Redesigning an antibody Fv against an HTH iclR-type domain

The starting design was a 221-residue antibody Fv, modelled against an HTH iclR-type domain-containing protein from Chloroflexota. Nothing was measured: all structures and binding effects were computed predictions.

Target sequence: MARKHRLQRLEKIYQAVVDHPGEHPGRLAQLLGEPRSQITRTLPALEEHGYLLSEDEKGRLWPFEKKSR

Starting design: VH: QVQLQQSDAELVKPGASVKISCKASGYEDRIDFIHWVKQKPEQGLEWIGYIGLLLGTTKYNEKFKGKATLTADKSSSTAYMQLNSLTSEDSAVYFCKMWGTPYWGQGTTLTVSS VL: DIVMTQSQKFMSTSLGNRVSVTCKASQNVGFLVAWFQQKPGQSPKTLIYSASKRHSGVPDRFTGSGSGTDFTLTINNVQSEDLAEYFCQQEFSSPHTFGGGTKLEIK

Predicted structure:
Amino acid sequence: MARKHRLQRLEKIYQAVVDHPGEHPGRLAQLLGEPRSQITRTLPALEEHGYLLSEDEKGRLWPFEKKSR
Amino acid sequence: QVQLQQSDAELVKPGASVKISCKASGYEDRIDFIHWVKQKPEQGLEWIGYIGLLLGTTKYNEKFKGKATLTADKSSSTAYMQLNSLTSEDSAVYFCKMWGTPYWGQGTTLTVSS
Amino acid sequence: DIVMTQSQKFMSTSLGNRVSVTCKASQNVGFLVAWFQQKPGQSPKTLIYSASKRHSGVPDRFTGSGSGTDFTLTINNVQSEDLAEYFCQQEFSSPHTFGGGTKLEIK
Repeated sequence: MARKHRLQRLEKIYQAVVDHPGEHPGRLAQLLGEPRSQITRTLPALEEHGYLLSEDEKGRLWPFEKKSR
Repeated sequence: QVQLQQSDAELVKPGASVKISCKASGYEDRIDFIHWVKQKPEQGLEWIGYIGLLLGTTKYNEKFKGKATLTADKSSSTAYMQLNSLTSEDSAVYFCKMWGTPYWGQGTTLTVSS
Repeated sequence: DIVMTQSQKFMSTSLGNRVSVTCKASQNVGFLVAWFQQKPGQSPKTLIYSASKRHSGVPDRFTGSGSGTDFTLTINNVQSEDLAEYFCQQEFSSPHTFGGGTKLEIK
């Protein structure tokens, strides 16, 4: 139960990043009806499960690795 | 390495439905969204939509709502696209594509009899 | 829908030359543009993602550039195996639209 709900939350959060590229975690939290901390605490789990995302220097989330500088 | 294996070519009559499969393999924990793309000769590429393999969460190009239905089977890592009410305009090669690891399936040719 | 325009449908060049394939988005798409190569009878292959990042195994002679609305795929030192059609795609906003393609001929 808890593990299944956690995995389902990962996909929902990643969909928000895919559909709203370059948004701050607070904005994504608002769109999902979740607390901001829920988004930011979940980012490591997204990477652990193979979801490709990146965070720029302003804390905005992108659904792929951004280009290197 | 991730590979996408699609089902075989289909020859069908107008008005029928078909279901095309796209199986993801490669013993990785990385599971991304599967995107579907239509290619007709001389008409380029059209994005159909995507599906997430964990929840079956979908996003559709509005042009394909009612035509395409995306489903997924998490246990087999397989995405499906059903195409309904087929006409000759649906004759095309259909590709699946992995989002995060941008590999393409080999394509599935659909021919709707003229 | 965001329209991706590849203004040149056909380009012709010689071995060793540099060519640039352009793609213009009707709206700002940030860096979320990919480039694909498709040879006759084959599925597309990803060359570039995020405007400028080469996919694994793609030769250094392929480079991507641009942001916002104007994007370029540059092929340096064109080889005979580069005979293909090249497509851009924006991945910023649904639907993730493709450019119309540019066919490269090598003489």

Numbering ran sequentially along each chain. H: and L: mark the binder's heavy and light chains, and unprefixed residues belong to the target.

The heavy chain lay along a target helix, with H:Phe33 against Glu11, Tyr14, Gln15 and Val18, and CDR-H2 hydrogen-bonded to Glu11, Gln15 and Asp19. H:Trp99 reached from that helix to Pro63 and Phe64. The light chain covered Pro21 and the stretch from Trp62 to Lys67. Each step made swaps in the baseline, the best design so far, and only improvements were carried forward.

Step 1 combined H:R30I, H:F33L and L:K53N. H:Arg30 had rested on Gly50, H:Phe33 on the helix, and L:Lys53 on Lys67 and its salt-bridge partner Glu65. The swaps greatly weakened predicted binding. No reliable pose emerged, so the lost charge pair was only one possible cause.

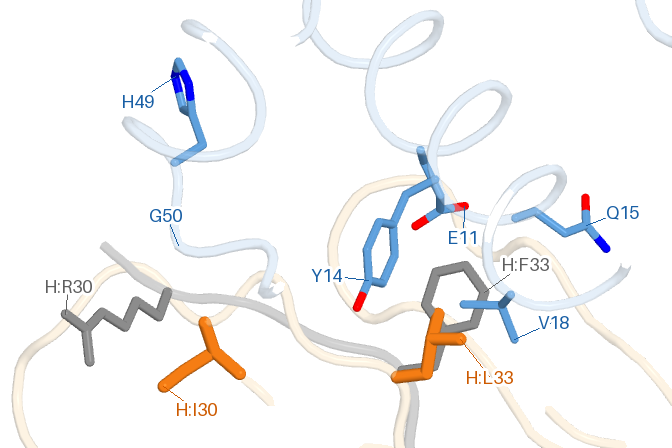
H:F33L and H:R30I overlaid on the baseline pose near Tyr14, Val18 and Gly50, with old side chains gray, new ones orange and target residues blue. The close-ups each come from a single predicted structure, whose polar contacts are dashed; the description keeps to bonds found in a majority of the models.

Step 2 tried H:L54F, L:F31L and L:L32E. H:Leu54 had contacted Glu11, L:Phe31 had touched Lys66, and L:Leu32 had sat among Pro21, Trp62, Pro63 and Phe64. Binding was expected to decrease sharply from the baseline. The variant could not be placed with confidence. Burying a carboxylate among nonpolar rings was a plausible cost, though it was not tested alone.

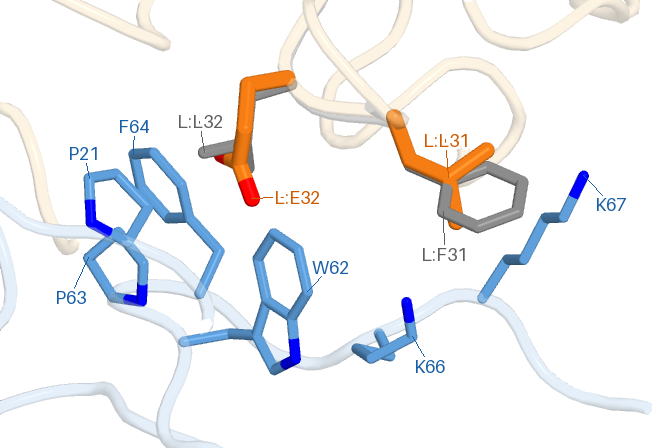
L:L32E and L:F31L overlaid on the baseline pose near Pro21, Trp62, Phe64 and Lys66.

Step 3 made L:L32I and L:F92L, changing that same leucine and a CDR-L3 phenylalanine that lay against Pro21. Predicted affinity fell far below the baseline, and the binding geometry was uncertain. Both swaps kept hydrophobic character, which suggested that this patch was sensitive to side-chain shape.

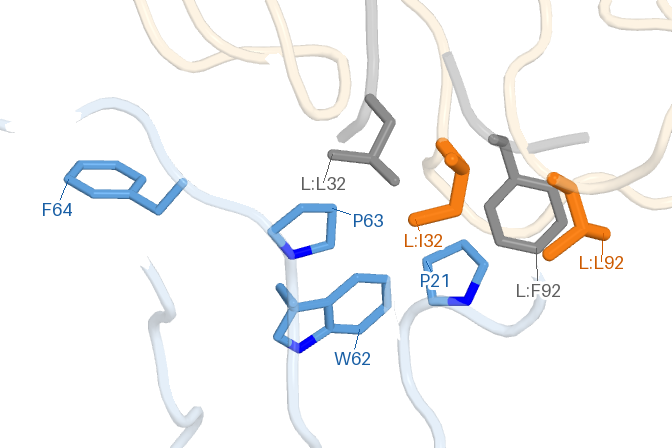
L:L32I and L:F92L beside Pro21, Trp62, Pro63 and Phe64.

Step 4 introduced H:L53I, H:T101Q and L:Y49D. The H:Leu53 backbone had hydrogen-bonded to Glu11, while H:Thr101 grazed Leu52 and the framework residue L:Tyr49 grazed Phe64 and Glu65. In silico, affinity declined steeply. There was no dependable structure to inspect, but an aspartate near Glu65 could have brought charge repulsion.

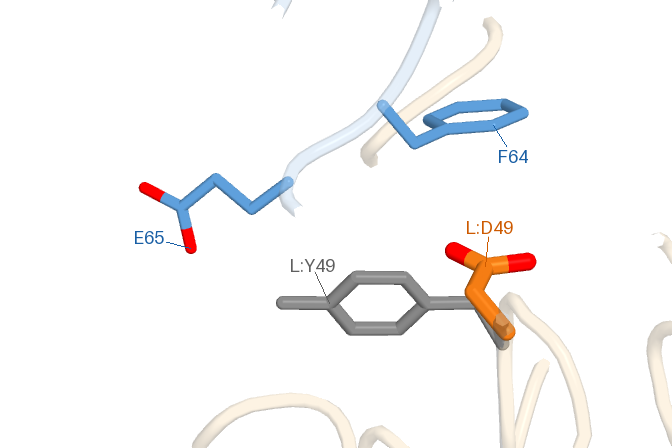
L:Y49D overlaid on the baseline pose beside Phe64 and Glu65.

Step 5 tested H:F33W, H:T101Y and L:K53H, at positions that had respectively covered the helix, brushed Leu52 and paired with Glu65. By the prediction, affinity probably sank far below the baseline. The new contacts remained unresolved. Larger rings might have crowded the interface, and a mostly neutral histidine would be a poor salt-bridge partner.

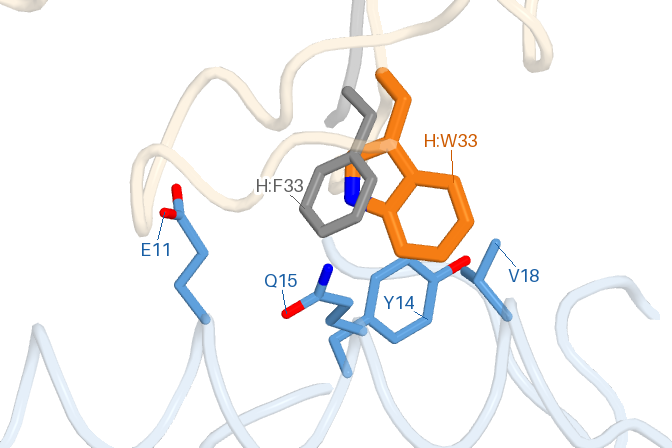
H:F33W overlaid on the baseline pose against Glu11, Tyr14, Gln15 and Val18.

Step 6 paired H:F33R, again on the helix face, with L:E91W, where the glutamate had leaned on Phe64. The pair severely weakened modelled binding, leaving the starting design as the baseline. No convincing complex formed. A charge beside Val18 or extra bulk against Phe64 could each have been responsible.

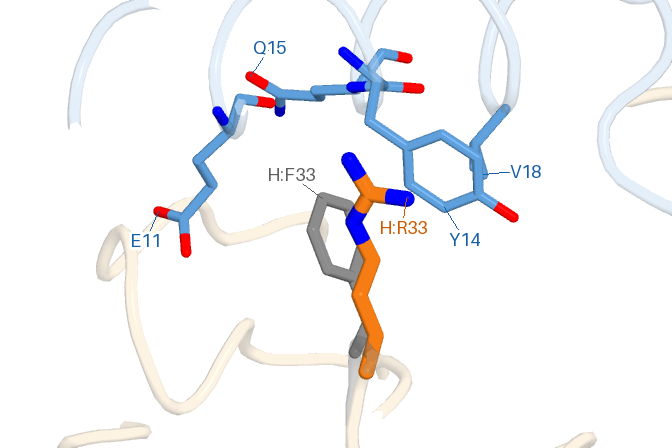
H:F33R overlaid on the baseline pose against Glu11, Tyr14, Gln15 and Val18.

Step 7 combined H:G100Q, L:G30H and L:F92Y. H:Gly100 in CDR-H3 had only skimmed Leu52, L:Gly30 had no lasting contact, and L:Phe92 had covered Pro21. Binding was expected to increase, and this variant became the baseline. H:Gln100 hydrogen-bonded to Tyr14 and to the backbones of Gly50 and Leu52, and lay against Tyr51 and Leu52. L:His30 reached Trp62 and L:Tyr92 kept Pro21, although H:Leu53 lost its bond to Glu11. Putting side chains where glycines had left space likely helped, but the contributions were not separated.

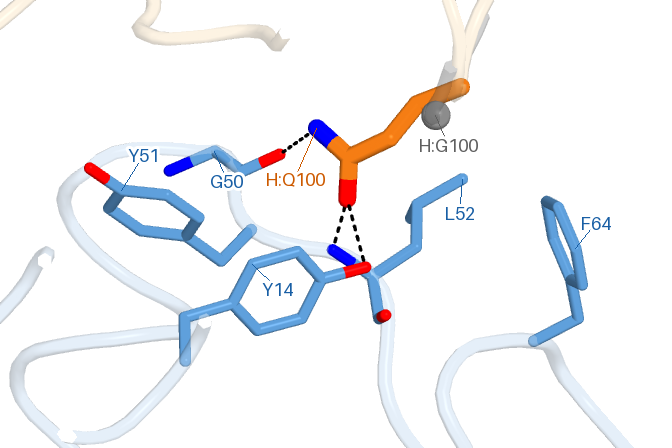
H:G100Q among Tyr14, Gly50, Tyr51 and Leu52.

Step 8 tried H:L55M and L:S94D. H:Leu55 had touched Leu7, Gln8 and Glu11, and L:Ser94 had been just within reach of Asp19. Computed affinity stayed about level, so the baseline stood. H:Met55 lost Leu7 but kept Gln8, Glu11 and the backbone bond to Glu11, while L:Asp94 made no stable contact. Preserving that backbone bond may explain the tolerance.

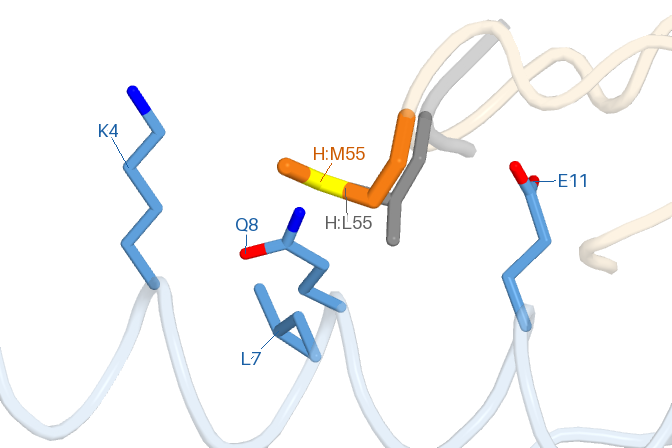
H:L55M beside Leu7, Gln8 and Glu11.

Step 9 made H:Y50L, H:W99M and L:F31I. H:Tyr50 had hydrogen-bonded to Asp19 and touched Gln15 and Val18; H:Trp99 had contacted Val18, Pro63 and Phe64; and L:Phe31 had met Trp62 and Lys66. In silico, affinity dropped far below the baseline, with no trustworthy pose. Removing three aromatic side chains, including a hydrogen-bonding hydroxyl, may have stripped too much from the interface at once.

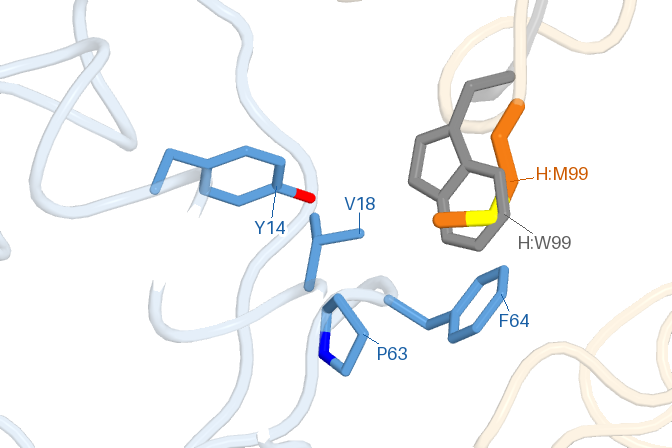
H:W99M among Tyr14, Val18, Pro63 and Phe64.

Step 10 introduced H:R30I, H:D32G and H:W99Q. H:Arg30 had by then only grazed His49 and Gly50, H:Asp32 had no regular partner, and H:Trp99 had spanned Val18, Pro63 and Phe64. Modelled affinity rose above the baseline, and all three swaps were kept.

H:Ile30 and H:Gly32 made no lasting contacts, and H:Gln99 only brushed Tyr14, Val18 and Pro63. Elsewhere, H:Ile31 met His49, H:Phe33 settled on Val18 and L:Tyr49 hydrogen-bonded to Glu65, while H:Gln100 lost Tyr51 and L:Phe31 lost Lys66. The swapped residues' own contacts did not explain the gain; smaller side chains may have let the loops reseat.

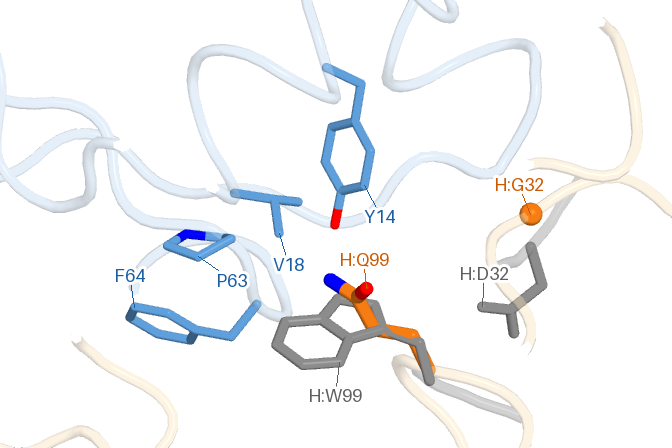
H:W99Q and H:D32G with Tyr14, Val18, Pro63 and Phe64.

Step 11 paired H:F33L with H:L53V. H:Phe33 had covered Glu11, Tyr14, Gln15 and Val18, and H:Leu53 had made only faint contact with Glu11. The swaps strengthened predicted binding and entered the baseline. H:Leu33 kept Tyr14, Gln15 and Val18, and H:Val53 regained the backbone bond to Glu11. H:Asp29 and H:Ile30 took over His49 and Tyr51 from H:Ile31, while H:Leu54 gained Gln8 and H:Leu55 stopped packing against Glu11.

Trimming both side chains may have eased the fit along the helix. H:F33L had also been part of the large loss in step 1, so either its companions caused that loss or its effect depended on the background.

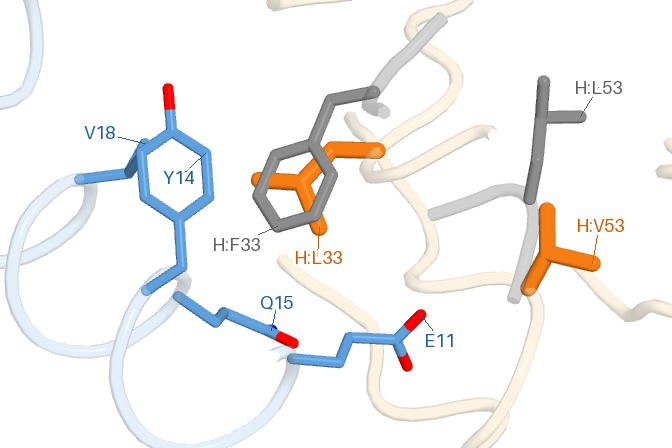
H:F33L and H:L53V along Glu11, Tyr14, Gln15 and Val18.

Step 12 tested H:G32L, H:L33S and H:Y50F. H:Gly32 had skimmed Glu11 and Tyr51, H:Leu33 had lain on the helix, and H:Tyr50 had hydrogen-bonded to Gln15 and Asp19. Binding was expected to decrease greatly from the baseline.

H:Leu32 gained Leu10, Glu11, Tyr14 and Tyr51, and H:Lys59 formed a salt bridge with Asp19. However, H:Ser33 scarcely reached the helix, H:Phe50 lacked both hydrogen bonds, and H:Thr57 no longer packed against Gln15. The added contacts apparently could not repay those losses, or the leucine itself strained the loop.

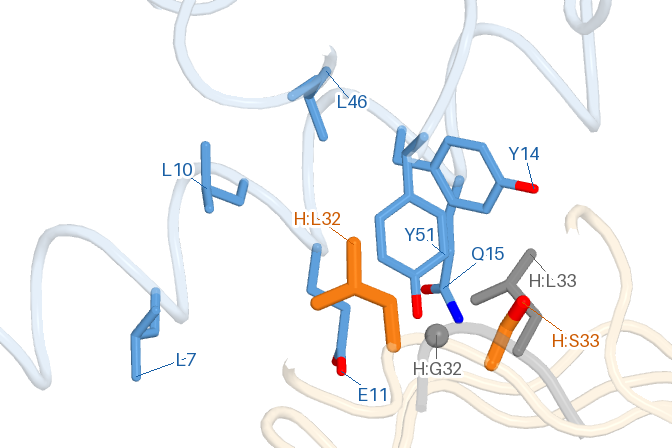
H:G32L and H:L33S near Leu10, Glu11, Tyr14, Gln15 and Tyr51.

Step 13 made L:K53N and L:H55Y in CDR-L2. L:Lys53 had by then only loose contact with Glu65 through Ser68, and L:His55 had no steady partner. In silico, affinity was on par with the baseline, which was retained. L:Asn53 rested on Lys67, and L:Tyr55 stayed clear of the target. With the original salt bridge already gone, there was probably little to lose.

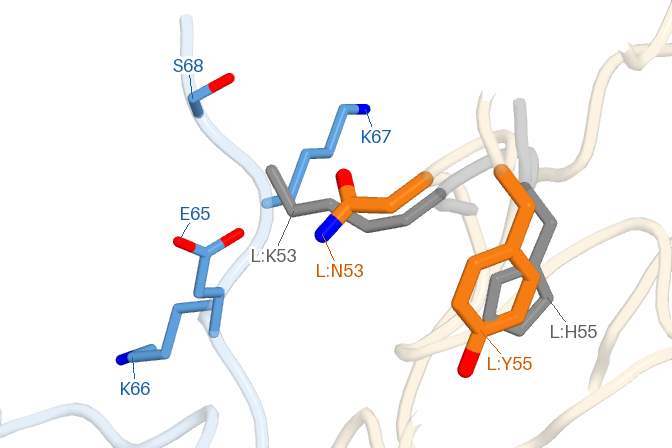
L:K53N and L:H55Y with Glu65, Lys66, Lys67 and Ser68.

Step 14 combined L:F31H, L:L32F and L:Y92L. All three old residues had touched Trp62, with L:Phe31 also on Lys66, L:Tyr92 on Pro21, and L:Leu32 on Pro21, Pro63 and Phe64. The calculation indicated that affinity probably sank far below the baseline. No firm pose was found, but a ring at L:32 might have been too large for the patch, especially with its neighbours altered.

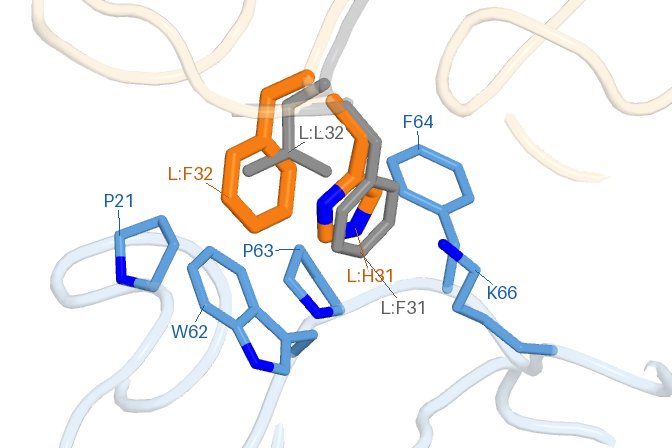
L:L32F and L:F31H overlaid on the baseline pose near Pro21, Trp62, Phe64 and Lys66.

Step 15 tried H:L33I, L:L32F and L:S50Q. H:Leu33 had contacted Tyr14, Gln15 and Val18, L:Leu32 had filled the patch around Trp62, and L:Ser50 had grazed Phe64. The swaps drastically weakened predicted binding, and the variant's placement was unreliable. L:L32F was again a suspect, though branching near the backbone at H:33 or a longer side chain at L:50 could also have interfered.

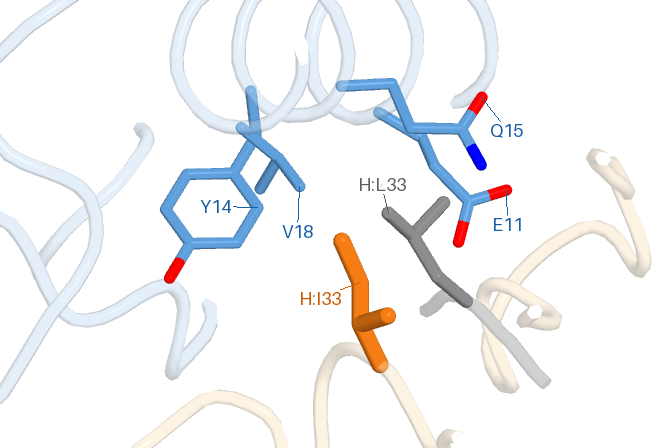
H:L33I against Glu11, Tyr14, Gln15 and Val18.

Step 16 paired H:G32V with H:L55F. H:Gly32 had lightly touched Glu11 and Tyr51, while H:Leu55 had lain on Gln8 and Lys12 with its backbone bonded to Glu11. Binding was expected to decrease steeply from the baseline.

H:Phe55 kept those contacts and added packing against Glu11, which H:Val32 only brushed. H:Ile31 gained Leu10, Glu11 and Tyr51, but H:Asp29 lost His49, H:Ile30 lost Tyr51 and L:Leu32 lost Pro63. These exchanges did not clearly explain so large a drop. Together with step 12, they suggested that this CDR-H1 sat best with glycine at H:32.

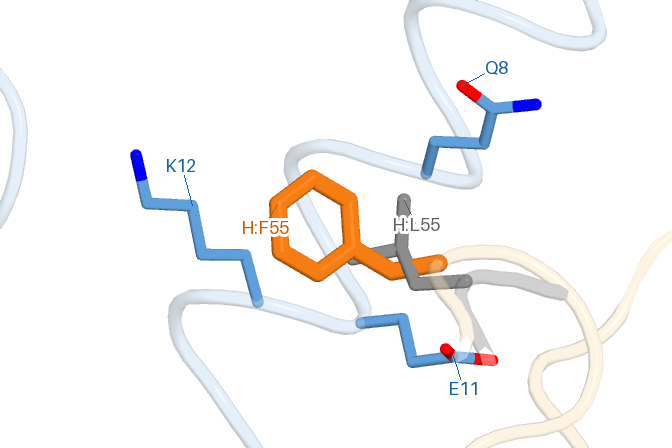
H:L55F beside Gln8, Glu11 and Lys12.

The best design was the baseline from step 11, predicted to bind far better than the start. It carried H:R30I, H:D32G, H:F33L, H:L53V, H:W99Q, H:G100Q, L:G30H and L:F92Y, and its interface was modelled with confidence.

Final design: VH: QVQLQQSDAELVKPGASVKISCKASGYEDIIGLIHWVKQKPEQGLEWIGYIGVLLGTTKYNEKFKGKATLTADKSSSTAYMQLNSLTSEDSAVYFCKMQQTPYWGQGTTLTVSS VL: DIVMTQSQKFMSTSLGNRVSVTCKASQNVHFLVAWFQQKPGQSPKTLIYSASKRHSGVPDRFTGSGSGTDFTLTINNVQSEDLAEYFCQQEYSSPHTFGGGTKLEIK

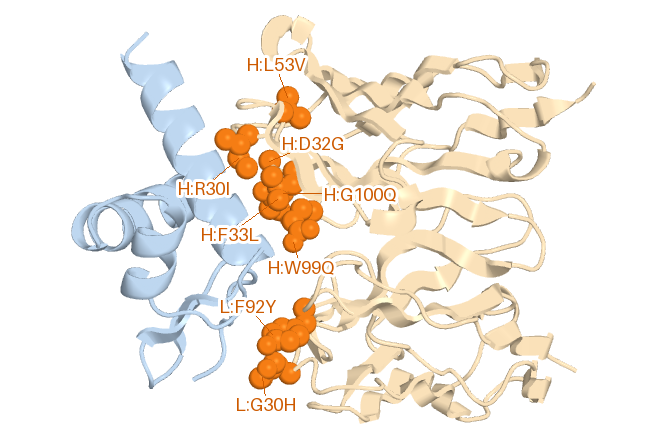
The final complex, with the target pale blue, the binder pale orange and side chains that differ from the start as orange spheres.

Along the target helix, the predictions favored a medium-sized hydrophobic side chain at H:33, with leucine covering Tyr14, Gln15 and Val18, and tyrosine at H:50 to hydrogen-bond to Gln15 and Asp19. The backbone of H:Val53 through H:Leu55 held Glu11. Glutamines at H:99 and H:100 lay against Tyr14, and glycine at H:32 appeared to leave room for CDR-H1 to reach His49 and Tyr51.

On the patch formed by Pro21, Trp62, Pro63 and Phe64, they favored leucine at L:32, flanked by rings at L:30, L:31 and L:92. The CDR-L2 positions L:53 and L:55 tolerated change in the final background. The predictions argued against replacing L:Leu32, adding bulk at H:32, removing the H:Tyr50 hydroxyl, or putting a charged, very large, small polar or beta-branched residue at H:33. Every step changed several residues, so each of these preferences remained an inference.